Engineer: The target is a response regulator receiver protein from Dyadobacter, possibly just one domain of it. Its site spans two helical stretches and nearby loops, where hydrophobic side chains lie among acidic ones.

The target sequence is: MKIFRLAIVENDEDERYFMSEAFKASGEFQILGEFGNGDQLTDWLHGRPAELPEIVLSDLNMPGKNGYDIIRELKVDYPGIAVIATSTSSVVSTREKCISAGAKDFIAKPDIFIAYEAFVKELYQLACRDLGA

The starting design, an 84-residue minibinder, is: MKEFLRAFYLFEKKQYPLIKKFEIFKRALFDKAKELFRRYKANPSLSIKDLIKEYQEVILELAKEEGEKEELRRSAKKFLENFN

Modelled complex:
């Protein structure tokens, strides 16, 4: 079983905690960092961590450096990192916009507690497809 | 704080068939759950059972018909009777 190295970028402190706990409970991910905005993520990356994440899961709409900024910057500076975008909006245009910007994939955010289990399973499946090839 | 998440997960799992059947607005429920979590973080001596009762009251408020509320109450009663 492949365990993916994951960094999480989520502006909402509580939702960040909810998804982190769900990822930990799955045993399918090693969380290297949890960040409240894009600036925190890129500052951490520029500090040259001992291990780079394979996946950055990032919310799209955040103050400061947002998910689209992260997608564009990492495509240039860290092309080996798969940025998977997440948003409360599941409309096709949002998915198409983030993919066009360079996101590896898109996943809708949970909208109720019970949805976190399926969210983690879906991310693992995307990771296997997108990075396993 | 993990006990809060587990308790709310289990309660939602119990109520979800009715939440889905009655098309109860999930975003409002999720917003309420975050509010309750923030309160629990600020005061961990709060009863998780009481917070679940508050959460259930929001589910009932969002239900459109008294028949729906009756089913939701019945489902929640069994969960709360067995809550530790």
């Amino acid at each position: 079983m492949k365990i993916f190295r994951l960094a999480i970028v989520e502006n909402d402190e509580d939702e960040r905690y909810f998804m982190s706990e769900a990822f930990k409970a799955s045993g399918e991910f090693q969380i290297l960092g949890e960040f409240g905005n894009g600036d925190q993520l890129t500052d951490w990356l520029h500090g040259r961590p001992a291990e780079l994440p394979e996946i950055v899961l990032s919310d799209l709409n955040m103050p400061g450096k947002n998910g689209y900024d992260i997608i564009r910057e990492l495509k240039v500076d860290y092309p080996g990192i798969a940025v998977i975008a997440t948003s409360t909006s599941s409309v096709v245009s949002t998915r198409e916009k983030c993919i066009s910007a360079g996101a590896k994939d898109f996943i809708a955010k949970p909208d109720i507690f019970i949805a976190y289990e399926a969210f983690v399973k879906e991310l693992y499946q995307l990771a296997c497809r997108d990075l396993g090839a | 704080m993990k006990e809060f998440l587990r308790a709310f997960y289990l309660f939602e799992k119990k109520q979800y068939p009715l939440i889905k059947k009655f098309e109860i607005f999930k975003r409002a429920l999720f917003d309420k759950a975050k509010e309750l979590f923030r309160r629990y973080k600020a005061n961990p001596s709060l009863s998780i059972k009481d917070l679940i009762k508050e959460y259930q009251e929001v589910i009932l408020e969002l239900a459109k018909e008294e028949g729906e509320k009756e089913e939701l109450r019945r489902s929640a009663k069994k969960f709360l009777e067995n809550f530790n």

Analyst: The structures, and whether each swap helps or hurts binding, are computed predictions that no measurement has confirmed. Binder helices 1 and 2 cover target Y17, F18 and I112 to I114. I call target residues "target"; all others are the binder's. Each round builds on the best design so far, the reference, and is compared with it.

Engineer: Round 1 is K14Q+A33F. What happens?

Analyst: K14 in helix 1 has no lasting contact, and A33 in helix 2 touches target F113. The pair is predicted to improve binding and becomes the reference. F33 reaches target F18 as well as F113, plausibly filling hydrophobic space, though its effect is not separated from K14Q.

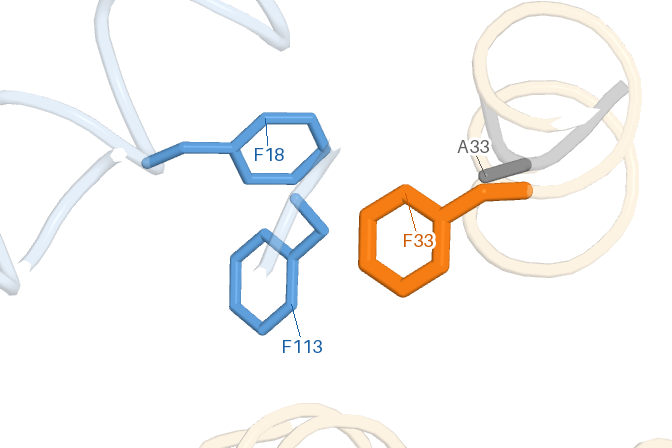
A33F beside target F18 and F113, with the old side chain gray, the new one orange and target residues blue. In every panel, a dashed line is a polar contact in that particular model; the text follows the consensus of the predictions, so the two can differ.

Engineer: Round 2 is K2P+Y16M+L29G. How does it compare?

Analyst: K2 forms a salt bridge with target E21, Y16 lies against target I112 and I114, and L29 grazes target I112. This design ranks lower. The bridge disappears and M16 keeps only target I112. Proline and glycine may also weaken the helices.

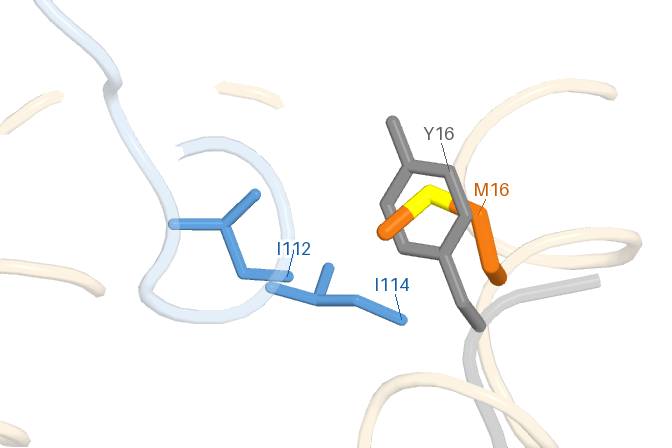
Y16M with target I112 and I114.

Engineer: What about Y9M+F30V in round 3?

Analyst: Y9 in helix 1 touches target I114 and hydrogen-bonds to target E117. F30 in helix 2 nestles among target E15, F18, D111, I112, F113 and Y116. The swaps are predicted to destabilize the complex greatly. No reliable placement emerges, so I can only suggest that valine is too small to replace the ring.

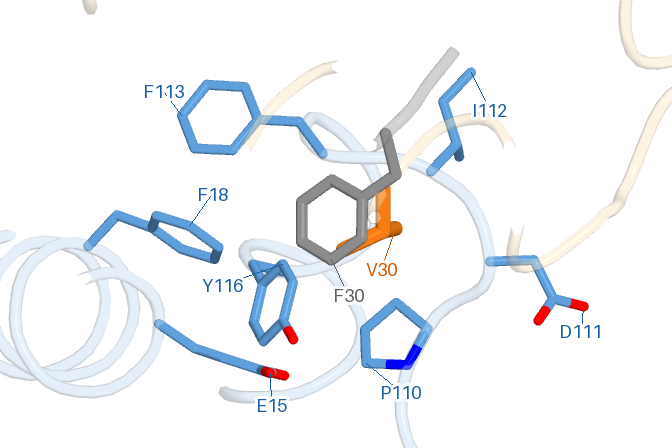
F30V among target F18, I112, F113 and Y116.

Engineer: And round 4, Y9I+F33K?

Analyst: Y9 bonds to target E117, while F33 rests on target F18 and F113. The combination is predicted to be deleterious. Both new residues touch only target F113. Losing the hydrogen bond and putting a charge on a hydrophobic patch could each contribute.

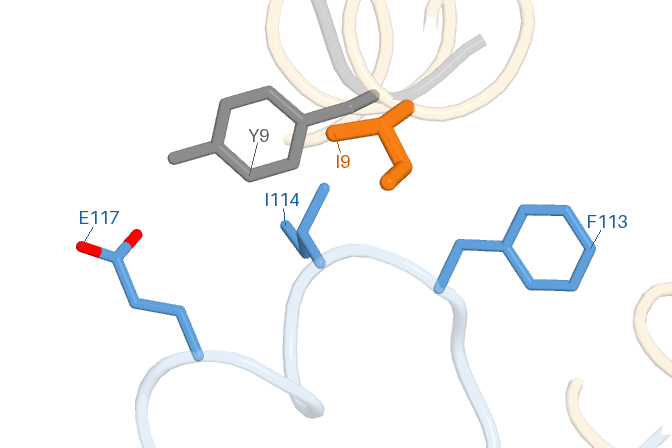
Y9I with target F113, I114 and E117.

Engineer: Round 5 brings K2E+E12G+F30L.

Analyst: K2 pairs with target E21, and F30 sits in the middle of the site. E12 in helix 1 touches target I112 and I114, hydrogen-bonding to the latter's backbone. The design ranks far lower. That bond and the K2 bridge vanish, and L30 misses target F18, F113 and Y116. Any of these losses might matter.

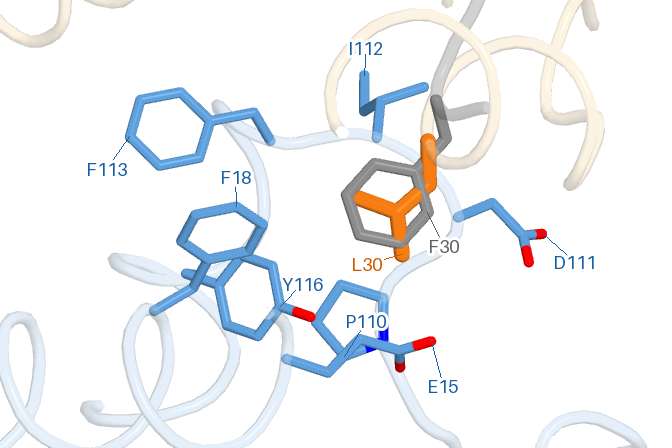
F30L near target E15, F18, D111 and I112.

Engineer: How does round 6, F33W+R38Y, fare?

Analyst: F33 contacts target F18 and F113, and R38 in helix 2 makes a salt bridge with target D14. The pair is predicted to impair binding severely. The binder cannot be placed with confidence; tryptophan may be too bulky, or the positive charge may be missed.

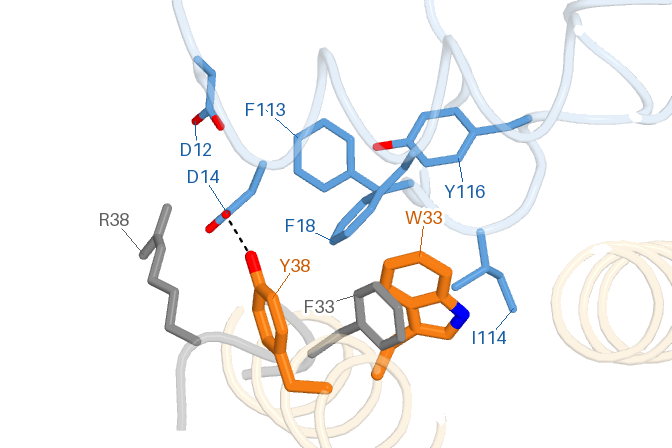
F33W+R38Y with target D14, F18 and F113.

Engineer: Round 7 is E12F+F33Q.

Analyst: E12 holds the backbone of target I114, and F33 covers target F18 and F113. These swaps are predicted to be strongly deleterious. The binder shifts, with F12 against target D111 and I112, and Q33 bonding to the backbone of target D111 and F113. The new bonds apparently cannot replace the original fit.

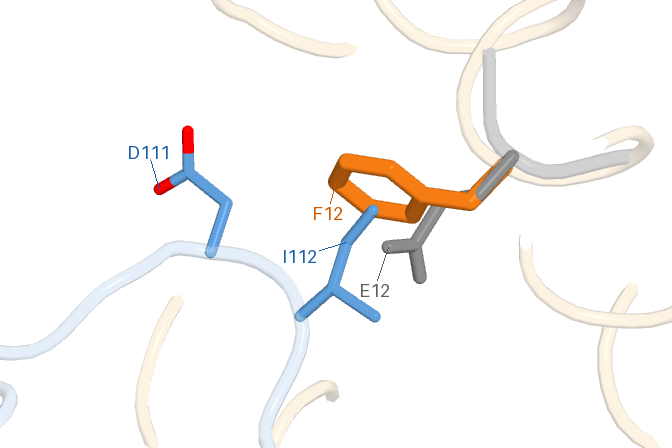
E12F beside target D111 and I112, with the old binder overlaid on the new pose.

Engineer: What does K26M+F30L+F37Y do in round 8?

Analyst: All lie in helix 2. K26 bridges to target D111, F30 spans the central patch, and F37 meets target D14, Y17 and F18. The result ranks far below the reference. M26 loses the bridge, Y37 loses target Y17, and L30 again misses the target's aromatic rings, suggesting that leucine covers too little.

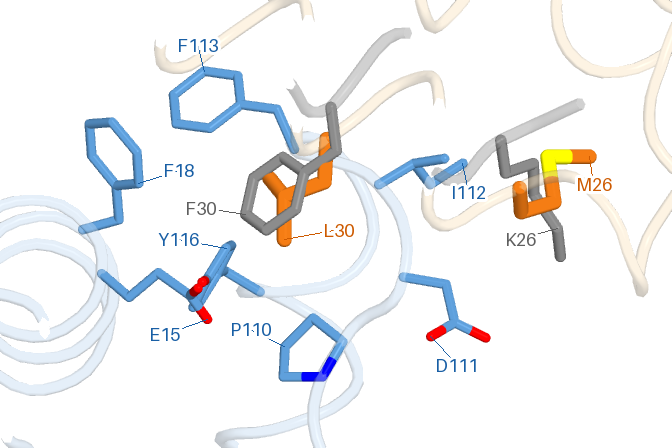
K26M+F30L near target D111, I112 and F113.

Engineer: And L29K+F30P+Y55F in round 9?

Analyst: L29 and helix 3's Y55 only brush target I112, whereas F30 is extensively engaged. The set is predicted to destabilize the complex sharply, and no dependable bound structure results. Proline probably distorts helix 2 besides removing the ring.

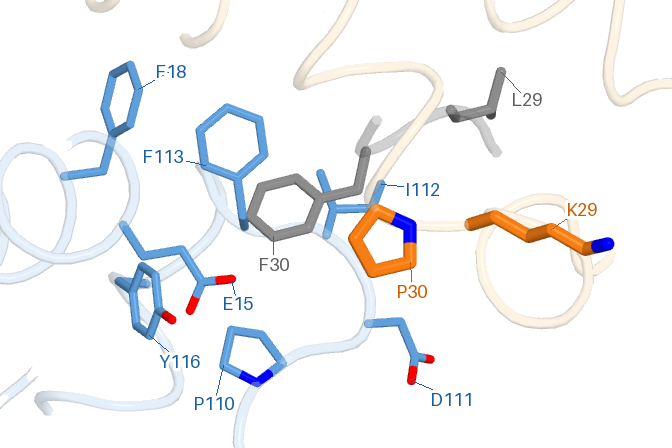
L29K+F30P near target F18, I112 and Y116.

Engineer: Round 10 is Y9F+F30Y. What follows?

Analyst: Y9 bonds to target E117, and F30's neighbors include target Y116. The pair is predicted to be about neutral, so the reference stays. F9 loses its hydrogen bond but adds target F113. Y30 bonds to target Y116 but leaves target E15 and F18. With both rings retained, gains and losses may balance.

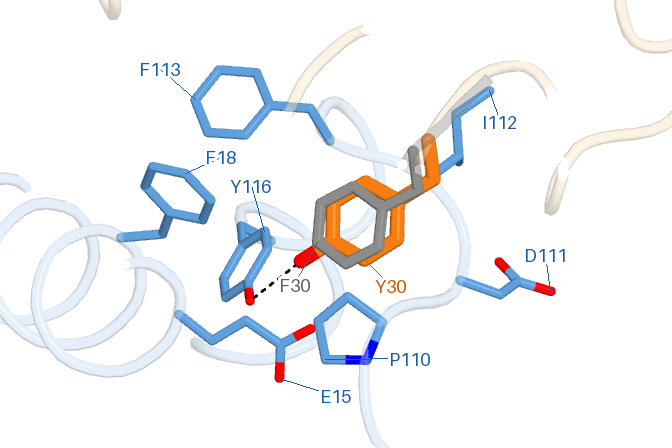
F30Y with target E15, F18 and Y116.

Engineer: What about round 11, M1L+E12K?

Analyst: M1, at the chain's start, skims target Y17, and E12 bonds to the backbone of target I114. This is predicted to impair binding greatly. The new contacts are uncertain, but lysine's side chain cannot accept a hydrogen bond from a backbone amide, which may explain it.

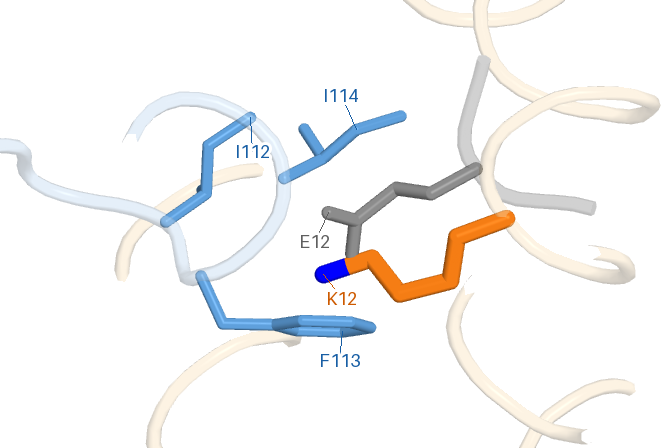
E12K with target I112, F113 and I114.

Engineer: Round 12 combines E12N+F30Y.

Analyst: E12 supplies that backbone bond, and F30 the central packing. The design ranks much lower. N12 touches target I114 without bonding to it. Since Y30 makes the same contacts as in the neutral round 10, the shorter, uncharged asparagine is the likelier cause.

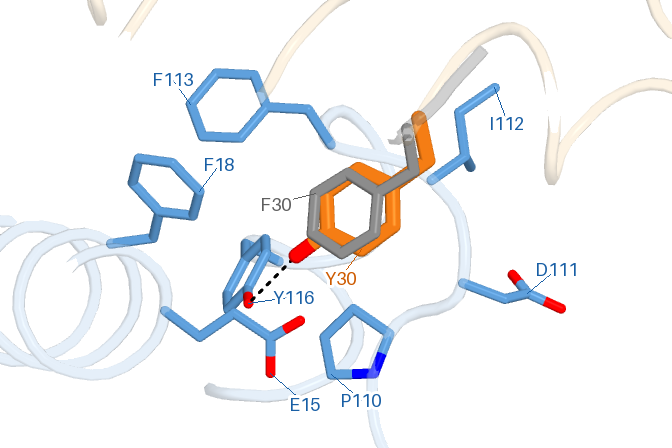
F30Y among target D111, I112, F113 and Y116.

Engineer: How about F25N+I59V in round 13?

Analyst: Neither F25, in a loop, nor I59, in helix 3, consistently touches the target. The pair is predicted to be beneficial and joins the reference. The new residues also stay off the interface, so contacts do not explain the gain.

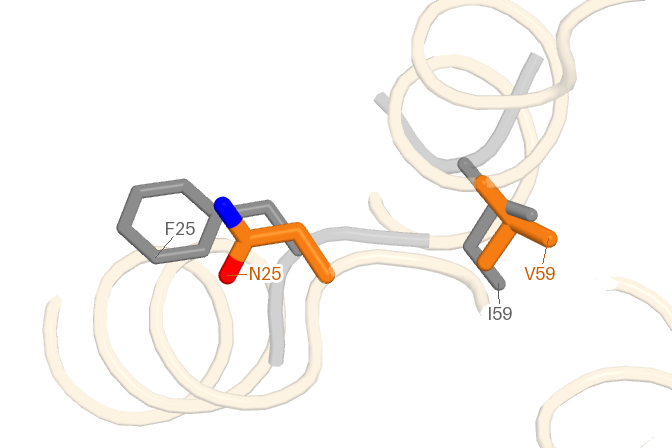
F25N+I59V, with no target residue near enough to draw.

Engineer: Round 14 is Y9H+E12W.

Analyst: Y9 hydrogen-bonds to target E117, and E12 to the backbone of target I114. Against the new reference, this ranks far lower. There is no trustworthy pose to inspect, but both bonds may be compromised: histidine is shorter than tyrosine, and tryptophan lacks a carboxylate.

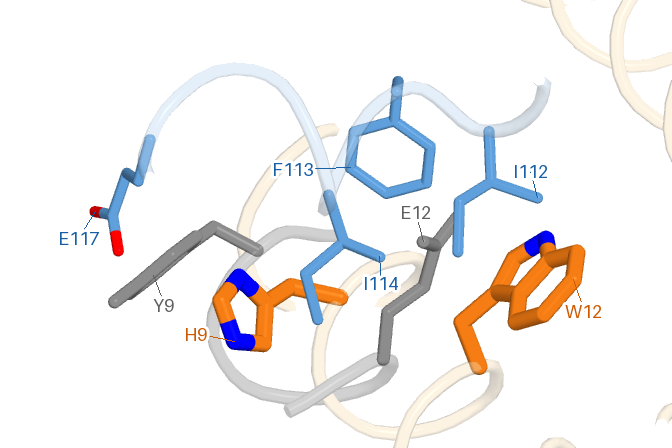
Y9H+E12W with target I112, F113, I114 and E117.

Engineer: And round 15, K26L+E68H?

Analyst: K26 lies on target D111 and I112, pairing with the aspartate, while E68 in helix 4 has no regular partner on the target. The swaps are predicted to destabilize the complex. L26 keeps both neighbors but loses the salt bridge, hinting that charge matters here.

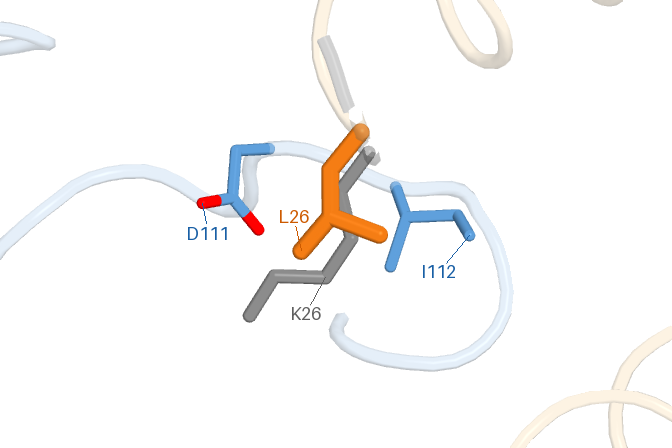
K26L beside target D111 and I112.

Engineer: What comes of F30M+K34Y in round 16?

Analyst: F30 occupies the central patch. One helical turn along, K34 touches target F18 and bridges to target D12 and E15. The pair is predicted to be highly deleterious. M30 loses target E15 and F18; Y34 touches both but forms no salt bridge. The missing ring, the missing charge or both could be responsible.

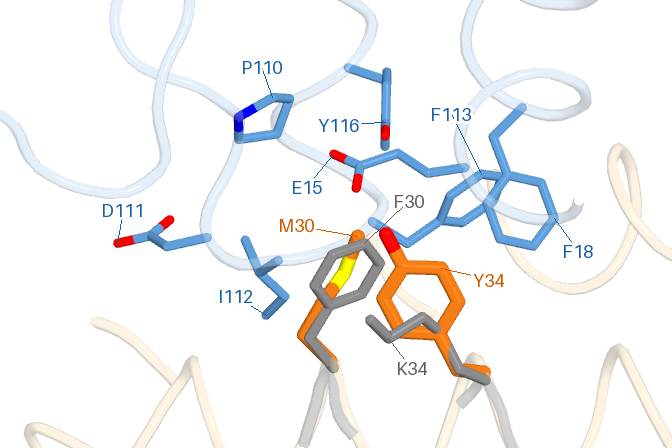
F30M+K34Y near target E15, F18 and Y116.

Engineer: Round 17 is M1P+R6E+F30Y.

Analyst: M1 rests on target Y17, R6 in helix 1 has no stable contact, and F30 reaches from target E15 to Y116. The set is predicted to stabilize the complex and becomes the reference. Y30 hydrogen-bonds to both target E15 and Y116, while E6 stays clear. P1 only grazes target Y17, but K2 gains a backbone hydrogen bond with it. These bonds may help, though no swap earns the credit alone, and F30Y brings no net gain in round 10.

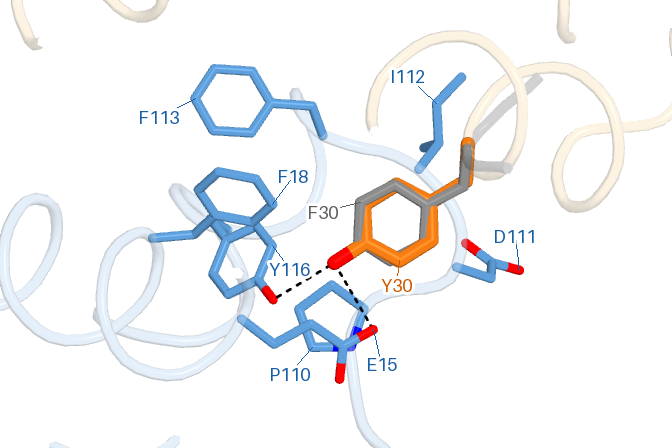
F30Y with target E15, F113 and Y116.

Engineer: Which design is best overall?

Analyst: The round 17 design, carrying M1P+R6E+K14Q+F25N+F30Y+A33F+I59V. It ranks far higher than the start, and its interface is predicted with confidence.

Its sequence is: PKEFLEAFYLFEKQQYPLIKKFEINKRALYDKFKELFRRYKANPSLSIKDLIKEYQEVVLELAKEEGEKEELRRSAKKFLENFN

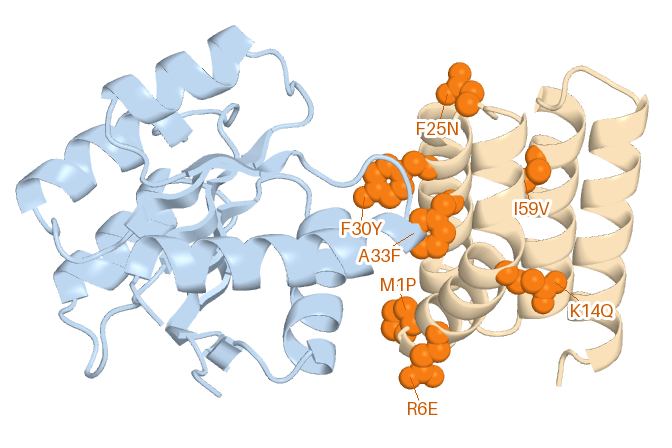
The whole final complex, with the target pale blue, the binder pale orange and side chains that differ from the start as orange spheres.

Engineer: So what does this target want from a binder?

Analyst: Since the swaps come in groups, the lessons for single positions are inferences. The predictions favor an aromatic face on helix 2: tyrosine or phenylalanine at 30 against target D111 to F113 and Y116, F33 on target F18 and F113, and F37 on target Y17 and F18. Helix 1 adds hydrophobic L5, a tyrosine or perhaps phenylalanine at 9, and glutamate at 12 to bond with the backbone of target I114. Around this core, positive K26, K34 and K41 pair with target D111, E15 and D14, respectively.

The predictions disfavor replacing E12, removing the ring at 9 or 30, putting a polar or bulkier residue at 33, giving up the surrounding positive charges, and placing proline or glycine within the contact helices.